Mutating a minibinder against a Chromobacterium acyl carrier protein

The target is acyl carrier protein from Chromobacterium: MACISMRGTCAMYPSIEQSVLALMTEHLSVDPAQLQPETQLVDQLYLDSLDLMDLLLTLNDAFDIELGVEDLVSIKTVADVCRVVERRLAGAGQREGGQP

The starting binder is: QQEKERKLFALLFPLLRSAQRAARHPSSKFSRQEALRRARINFQQAIQMIQQLIEENPENAERYERYIEKIEYLFERILRQIERQ

Computed backbone of the complex, before any changes:
């Protein structure tokens, strides 16, 4: 559901979530429609353990973060990937502009 | 089976991460040659871990042998990234 406003709160420009989805689409060479939040990385995208490690290493490089074993064992869906990336970025001090 | 793959992931991923981190952030303490050597050691350790899992789980041997092939491919990619520093 896209918001059509001039420059408001619409997510028509890259969010962390959209950046992760774009990277996954390119890296995995999949149809963007396959990357729904609930999409299962193993059962529906058929990624094996090494594919998941490769994905996380690619995200580390792209976002300059350090996803680790805790993140690897916790991700099951596309939403989980976005969540772990967001968590690592928030730990890098993304608080200065967003919250009262 | 799930536990065995999870153990593999928990031990393998830090090795790959360490090699990639050397490729991403050249340290003042590590020359490019040292980063390459560390990456090679990490990947040899990863291969040894999978070989041990094959011995413990012969019913999954073909699957784990394909993992070795993928690890070698990932190792080559990381080495190329280190060499471009």
């Amino acid at each position: 559901m896209a918001c059509i406003s001039m420059r408001g709160t619409c997510a028509m420009y890259p969010s962390i979530e959209q950046s992760v989805l774009a990277l996954m689409t390119e890296h995995l060479s999949v149809d963007p429609a396959q990357l729904q939040p609930e999409t299962q990385l193993v059962d529906q995208l058929y990624l094996d353990s090494l594919d998941l490690m490769d994905l996380l290493l690619t995200l580390n490089d792209a976002f300059d973060i350090e996803l680790g074993v805790e993140d690897l064992v916790s991700i099951k869906t596309v939403a989980d990937v976005c969540r772990v990336v967001e968590r690592r970025l928030a730990g890098a001090g993304q608080r200065e502009g967003g919250q009262p | 089976q799930q536990e065995k793959e999870r153990k593999l992931f928990a031990l393998l991923f830090p090795l790959l991460r360490s090699a990639q981190r050397a490729a991403r952030h050249p340290s003042s303490k590590f020359s490019r040659q040292e980063a390459l050597r560390r990456a090679r050691i990490n990947f040899q350790q990863a291969i040894q871990m999978i070989q041990q899992l094959i011995e413990e789980n012969p019913e999954n041997a073909e699957r784990y042998e394909r993992y070795i092939e993928k690890i070698e491919y990932l190792f080559e990619r990381i080495l190329r990234q280190i060499e471009r520093q």

Every structure and binding change here is a computer prediction, not a measurement.

Swapping in Q1S/A10K is predicted to make a stronger binder. Binder position 1 makes no lasting contact before or after. On the binder's first helix, A10 only grazes target V69, whereas K10 lies against both V69 and V73, although binder F13 loses touch with target L67. Lysine's long hydrocarbon stem may be covering those valines, but the mutations arrive together, so neither can take the credit. Both are kept, and this mutant becomes the reference for comparison.

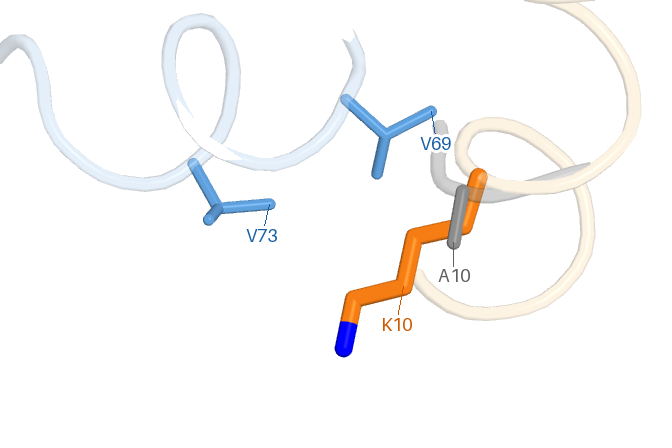
A10K beside target V69 and V73, with the old side chain in gray, the new one in orange and target residues in blue. In every panel, a dashed line is a polar contact in that particular model; some don't hold up in repeat predictions, and the text doesn't count them.

For K70E, the predicted change in binding is a large decrease. K70, on the binder's third helix, forms salt bridges with target D48 and D51 and leans on L50. With glutamate there, no reliable complex emerges. The likely reason is that the positive partner for those aspartates is gone, and a negative charge would repel them as well.

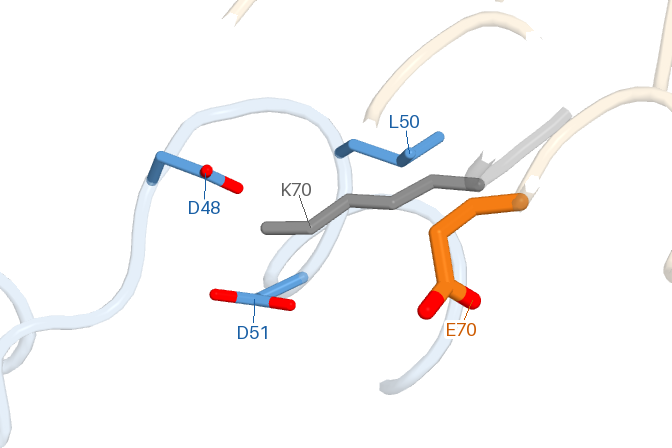
K70E with target D48, L50 and D51.

R77L leaves the modelled hold on the target far looser than the reference's. Further along the third helix, R77 pairs with target D54. Leucine is shorter and cannot balance that charge, which may be why this mutant has no convincing placement on the target.

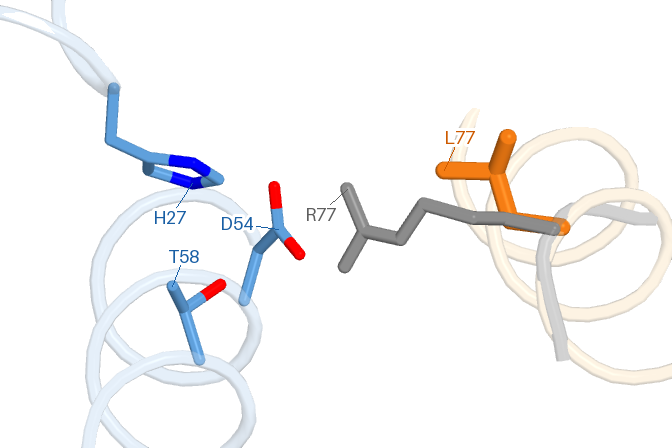
R77L with target H27, D54 and T58.

Introducing L16Y/R21Y is expected to give a much weaker binder. On the first helix, L16 nestles against target M53 and L57, while R21 just brushes E66. A bulky tyrosine could crowd the hydrophobic spot at 16, but the mutant's binding mode is too uncertain to read, and either mutation could be responsible.

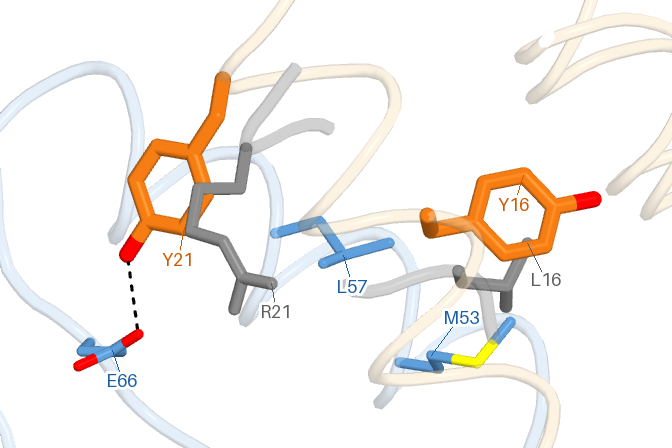
L16Y/R21Y with target M53, L57 and E66.

With R24K, computed binding decreases. R24, at the end of the first helix, hydrogen bonds to the backbone of target N60 and I65, rests against N60 and D61, and forms salt bridges with D64 and E66. Lysine keeps only the D64 bridge, and binder R17 slips off target L57. The charge is unchanged, so the difference probably lies in arginine's broad guanidinium group, which can donate hydrogen bonds in several directions at once.

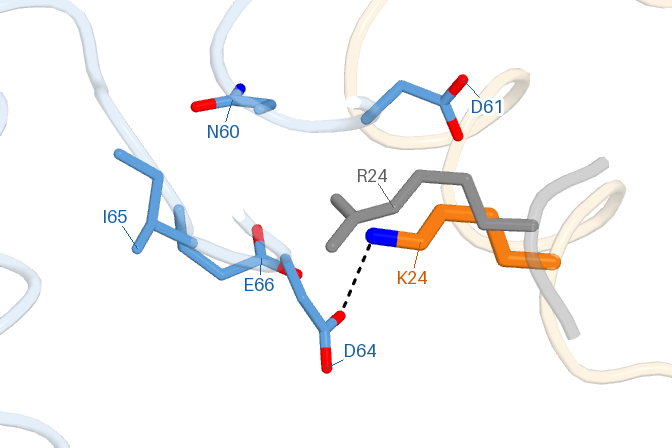
R24K with target N60, D61, D64, I65 and E66.

Q81N loosens the predicted grip. Q81, late in the third helix, only skims target D61, and the shorter asparagine has no regular partner. Binder R17 and R24 also lose their close fit with target L57 and N60, respectively. These small changes do not clearly explain the drop.

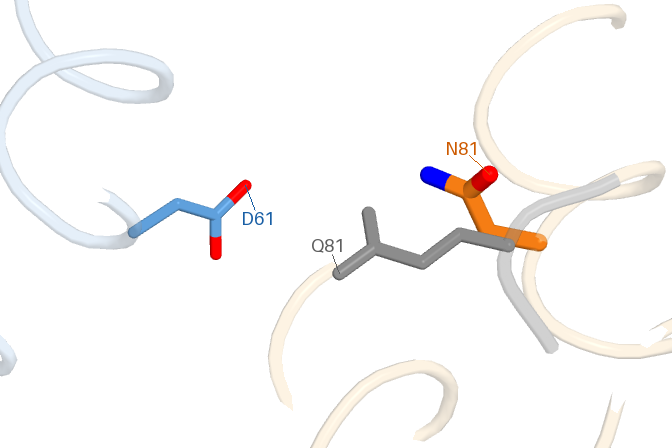
Q81N with target D61.

Putting in F9Y makes a weaker binder in the model. F9, early in the first helix, sits against target S49, L50 and M53. Tyrosine keeps S49 and M53 but trades L50 for L72 and V73. Binder F13 regains target L67, while R17 loses L57 and R24 eases away from N60 and D61. The added polar hydroxyl may suit this largely greasy patch poorly, even though the ring finds new neighbours.

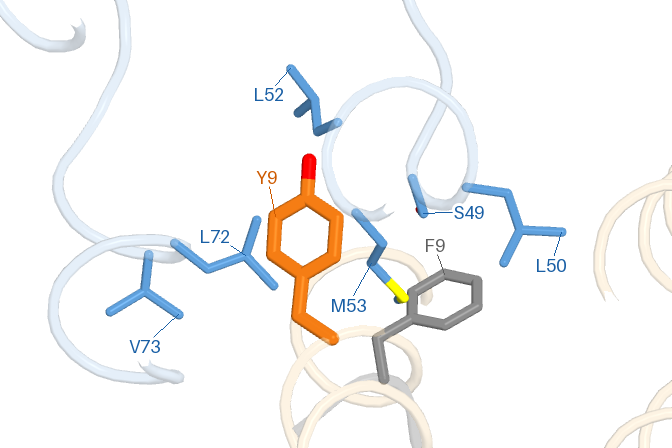
F9Y with target S49, L50, L52, M53, L72 and V73.

For P14G, predicted binding shows essentially no change. P14, in the first helix, touches target V69, and glycine gives that up. The contacts of binder R17 with target L57 and of R24 with N60 and D61 slip here too, so those losses alone are a weak explanation for the previous two results. The proline seems dispensable, but with no gain the reference keeps it.

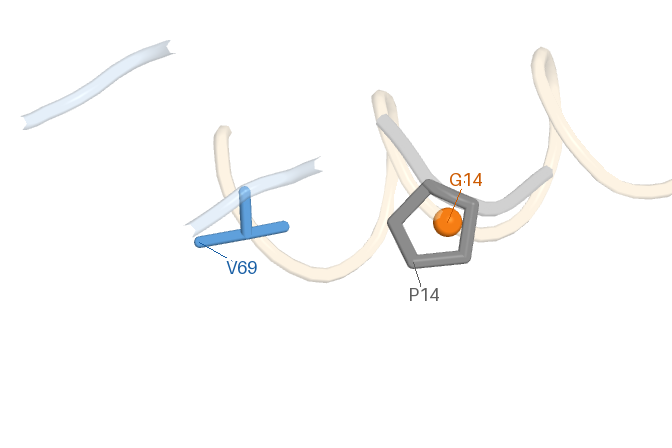
P14G with target V69.

R21Q leaves the computed hold about as it was. Where binder R21 has only a glancing contact with target E66, glutamine settles against it and forms a hydrogen bond. An extra polar contact need not help, perhaps because it merely replaces a bond to water. R21 stays.

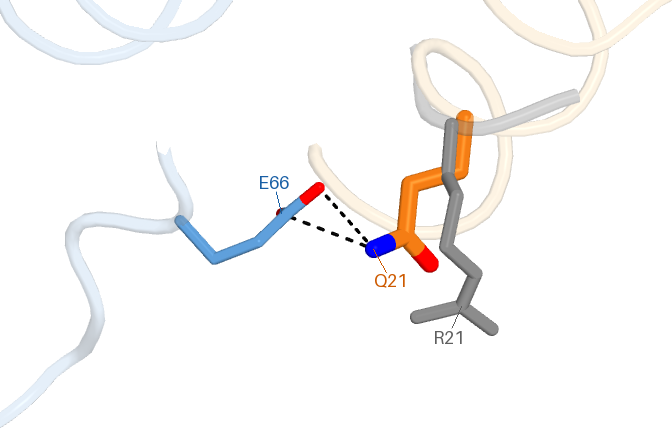
R21Q with target E66.

Swapping in R6Q/K70A is predicted to leave a far weaker binder, and its position on the target is unresolved. Binder R6, in the first helix, is only just within reach of target V73, whereas K70 supplies the bridges to D48 and D51 and the contact with L50. Given K70E, losing the lysine is the likelier cause, which would mean that even a neutral residue falls short there. R6Q is not tested alone, however.

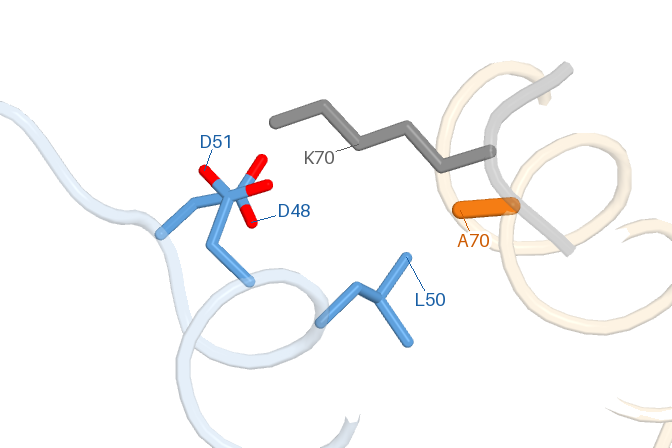
K70A with target D48, L50 and D51.

With Q20H/R24K, the expected change is a steep fall in binding. Q20, in the first helix, lies against target L57 and hydrogen bonds to its backbone, a geometry that a rigid histidine ring may not reproduce. The mutant gives no trustworthy complex to inspect. R24K alone costs less, so Q20H appears to add to the damage, at least in this combination.

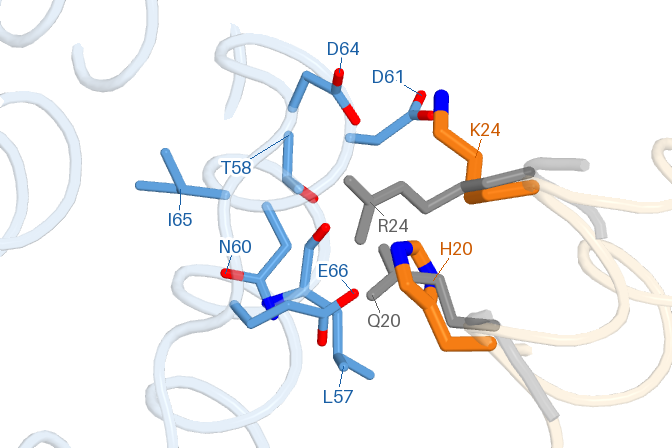
Q20H/R24K laid onto the earlier design's pose, with target L57, T58, N60, D61, D64, I65 and E66.

L12I tightens the modelled hold. L12, in the first helix, touches target M53, while isoleucine makes no persistent contact with the target at all. The contacts do not explain the gain, though branching closer to the backbone might subtly alter how the helix sits. L12I joins Q1S/A10K in the new reference.

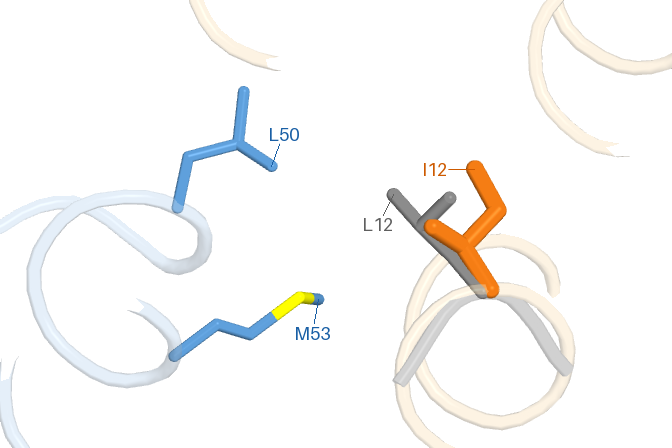
L12I with target L50 and M53.

Introducing R24N is computed to make a much weaker binder. The arginine's bonds to the backbone of target N60 and I65 and its bridges to D64 and E66 give way to a hydrogen bond with D61. Binder F9 also loses target L50, and Q20 loses its bond to the L57 backbone. Asparagine is short and neutral, so it probably cannot secure this acidic loop, and the effects seem to spread along the helix.

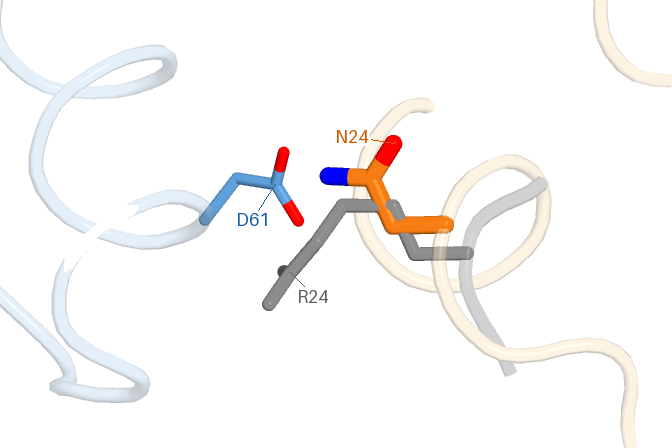
R24N with target D61, the old binder laid onto the new pose.

For K10E/R24A, predicted binding drops sharply. Binder E10 keeps the contact with target V69 but loses V73. Alanine at 24 gives up the arginine's whole network and only grazes target D61, and a new salt bridge between binder R21 and target E66 does not make up the difference. The other mutants at 24 suggest R24A does much of the harm, but the share due to K10E is unknown.

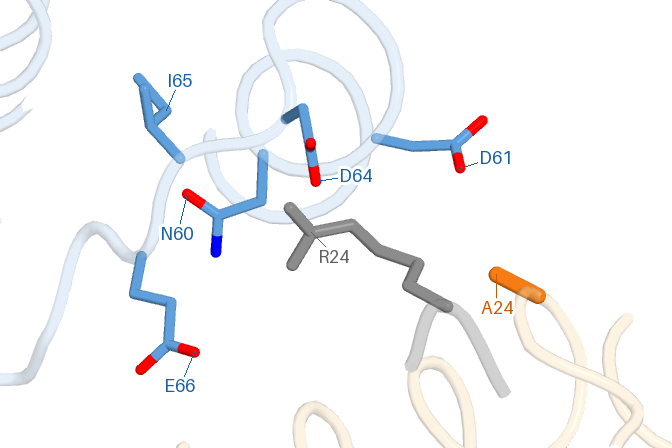
R24A with target N60, D61, D64, I65 and E66.

F9H leaves the predicted grip far looser, with no dependable bound arrangement. Histidine is smaller and more polar than the phenylalanine that covers target S49, L50 and M53. Taken with F9Y, this suggests that an aromatic ring is not enough, and that the patch prefers a fully nonpolar one.

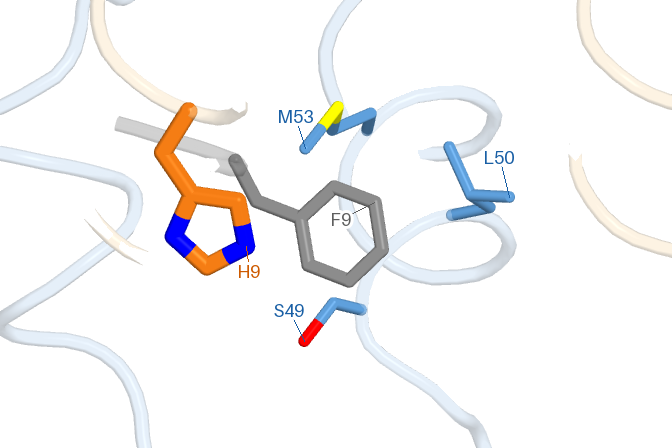
F9H laid onto the earlier design's pose, with target S49, L50 and M53.

Putting in Q20R is expected to give a far weaker binder. Arginine stays against target L57 and adds salt bridges to D54 and D61 and a hydrogen bond to T58, but drops glutamine's bond to the L57 backbone. Elsewhere, binder K10 loses target V73, L16 loses L57 and R17 loses G68. The charges look well matched, yet accommodating the longer side chain may disturb the rest of the helix's fit.

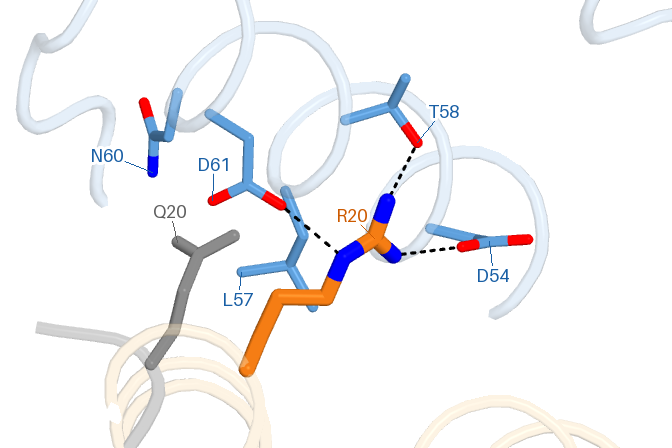
Q20R with target D54, L57, T58, N60 and D61.

With R17Q, computed binding increases. R17, midway along the first helix, forms a salt bridge with target E66 and touches G68. Glutamine instead hydrogen bonds to E66 and to the backbone of L67, and binder R21 takes up a salt bridge with E66. The shorter amide may fit this loop better while leaving the glutamate available to a neighbouring arginine. R17Q is carried into the reference.

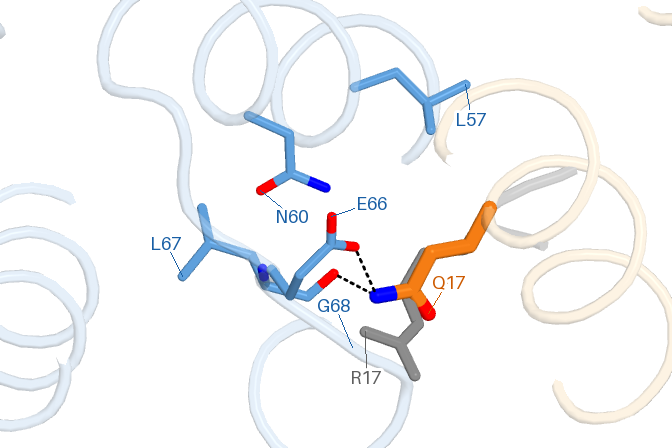
R17Q with target L57, N60, E66, L67 and G68.

Tried on this updated reference, Q20R leaves the modelled hold much looser. This time arginine keeps both the contact with target L57 and the bond to its backbone, and it bridges to D61. However, binder K10 loses target V73, Q17 loses its bond to E66, and R24 moves off N60. The missing backbone bond therefore cannot be the whole explanation for the earlier Q20R result. Disturbance of other contacts fits both cases.

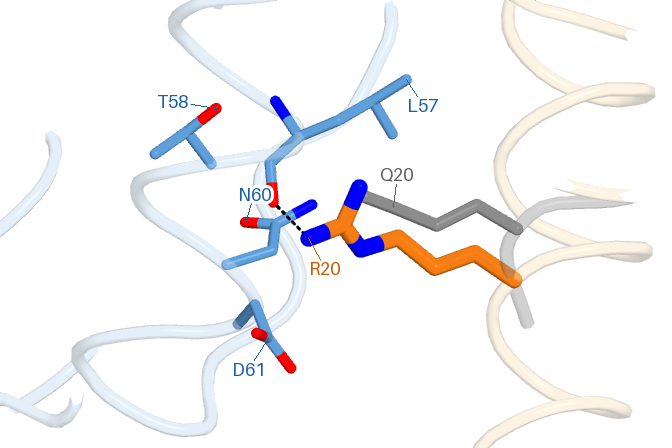
Q20R with target L57, T58, N60 and D61.

Swapping in Q20R/E76Q is predicted to produce a much weaker binder. Position 76, on the third helix, stays clear of the target with either residue. R20 lies against target L57 and D61 and bridges to D61, without the L57 backbone bond. Binder F13 and Q17 pick up target L67 and L57, respectively, but R24 loses its fit against N60 and its bond to the I65 backbone, and H25 loses a hydrogen bond to D64. This resembles Q20R alone, with no sign of rescue by E76Q.

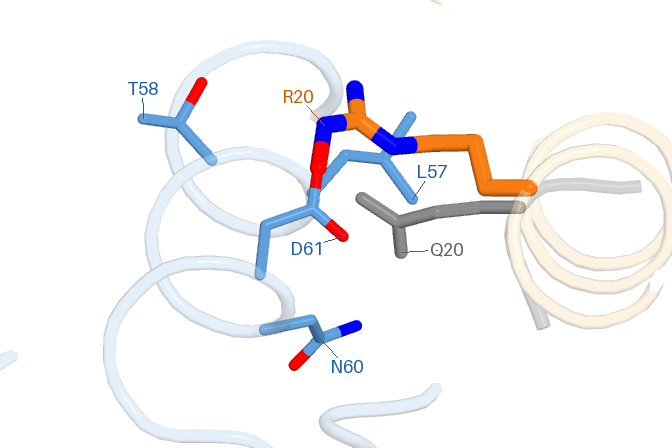
Q20R with target L57, T58, N60 and D61.

The best design overall carries Q1S/A10K/L12I/R17Q. It is predicted to bind far better than the starting binder, with a confidently modelled interface, and its sequence is: SQEKERKLFKLIFPLLQSAQRAARHPSSKFSRQEALRRARINFQQAIQMIQQLIEENPENAERYERYIEKIEYLFERILRQIERQ

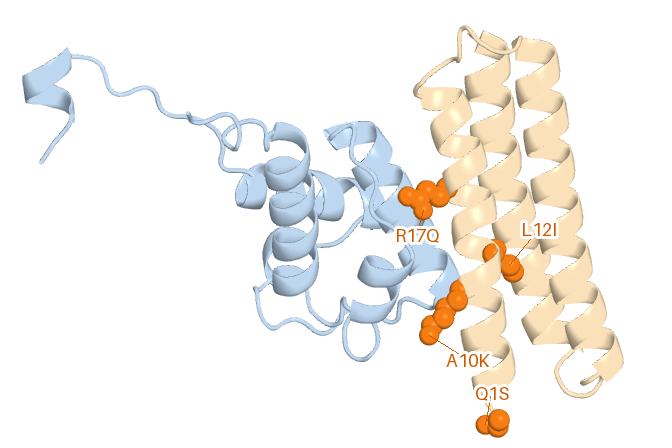
The final complex, with the target in pale blue, the binder in pale orange and side chains that differ from the start as orange spheres.

For this target, the predictions favor nonpolar side chains over its hydrophobic surface and well-placed positive charges at the surrounding acids. On the binder's first helix, F9 covers target S49, L50 and M53, and does better than tyrosine or histidine. F13 spans target M53, L56, L57, V69 and L72, with L16 also on L57, though neither is tested alone. Lysine at 10 reaches target V69 and V73, but its benefit is only seen alongside Q1S. Isoleucine is preferred to leucine at 12, for reasons the contacts leave open.

Among the polar positions, the predictions favor glutamine at binder positions 17 and 20, bonding to the backbone of target L67 and L57, and specifically arginine at 24, tying the N60 and I65 backbone to D64 and E66. The third helix needs K70 facing target D48 and D51 and R77 facing D54, while Y67, I71 and L74 lie against the L50 and D54 area. Glutamine does better than asparagine at 81, whereas 14 tolerates glycine and 21 tolerates glutamine. The changes to avoid are removing or reversing the charges at 70 and 77, shortening R24, making position 9 more polar, and placing arginine at 20, where new salt bridges consistently come with lost contacts elsewhere and weaker predicted binding.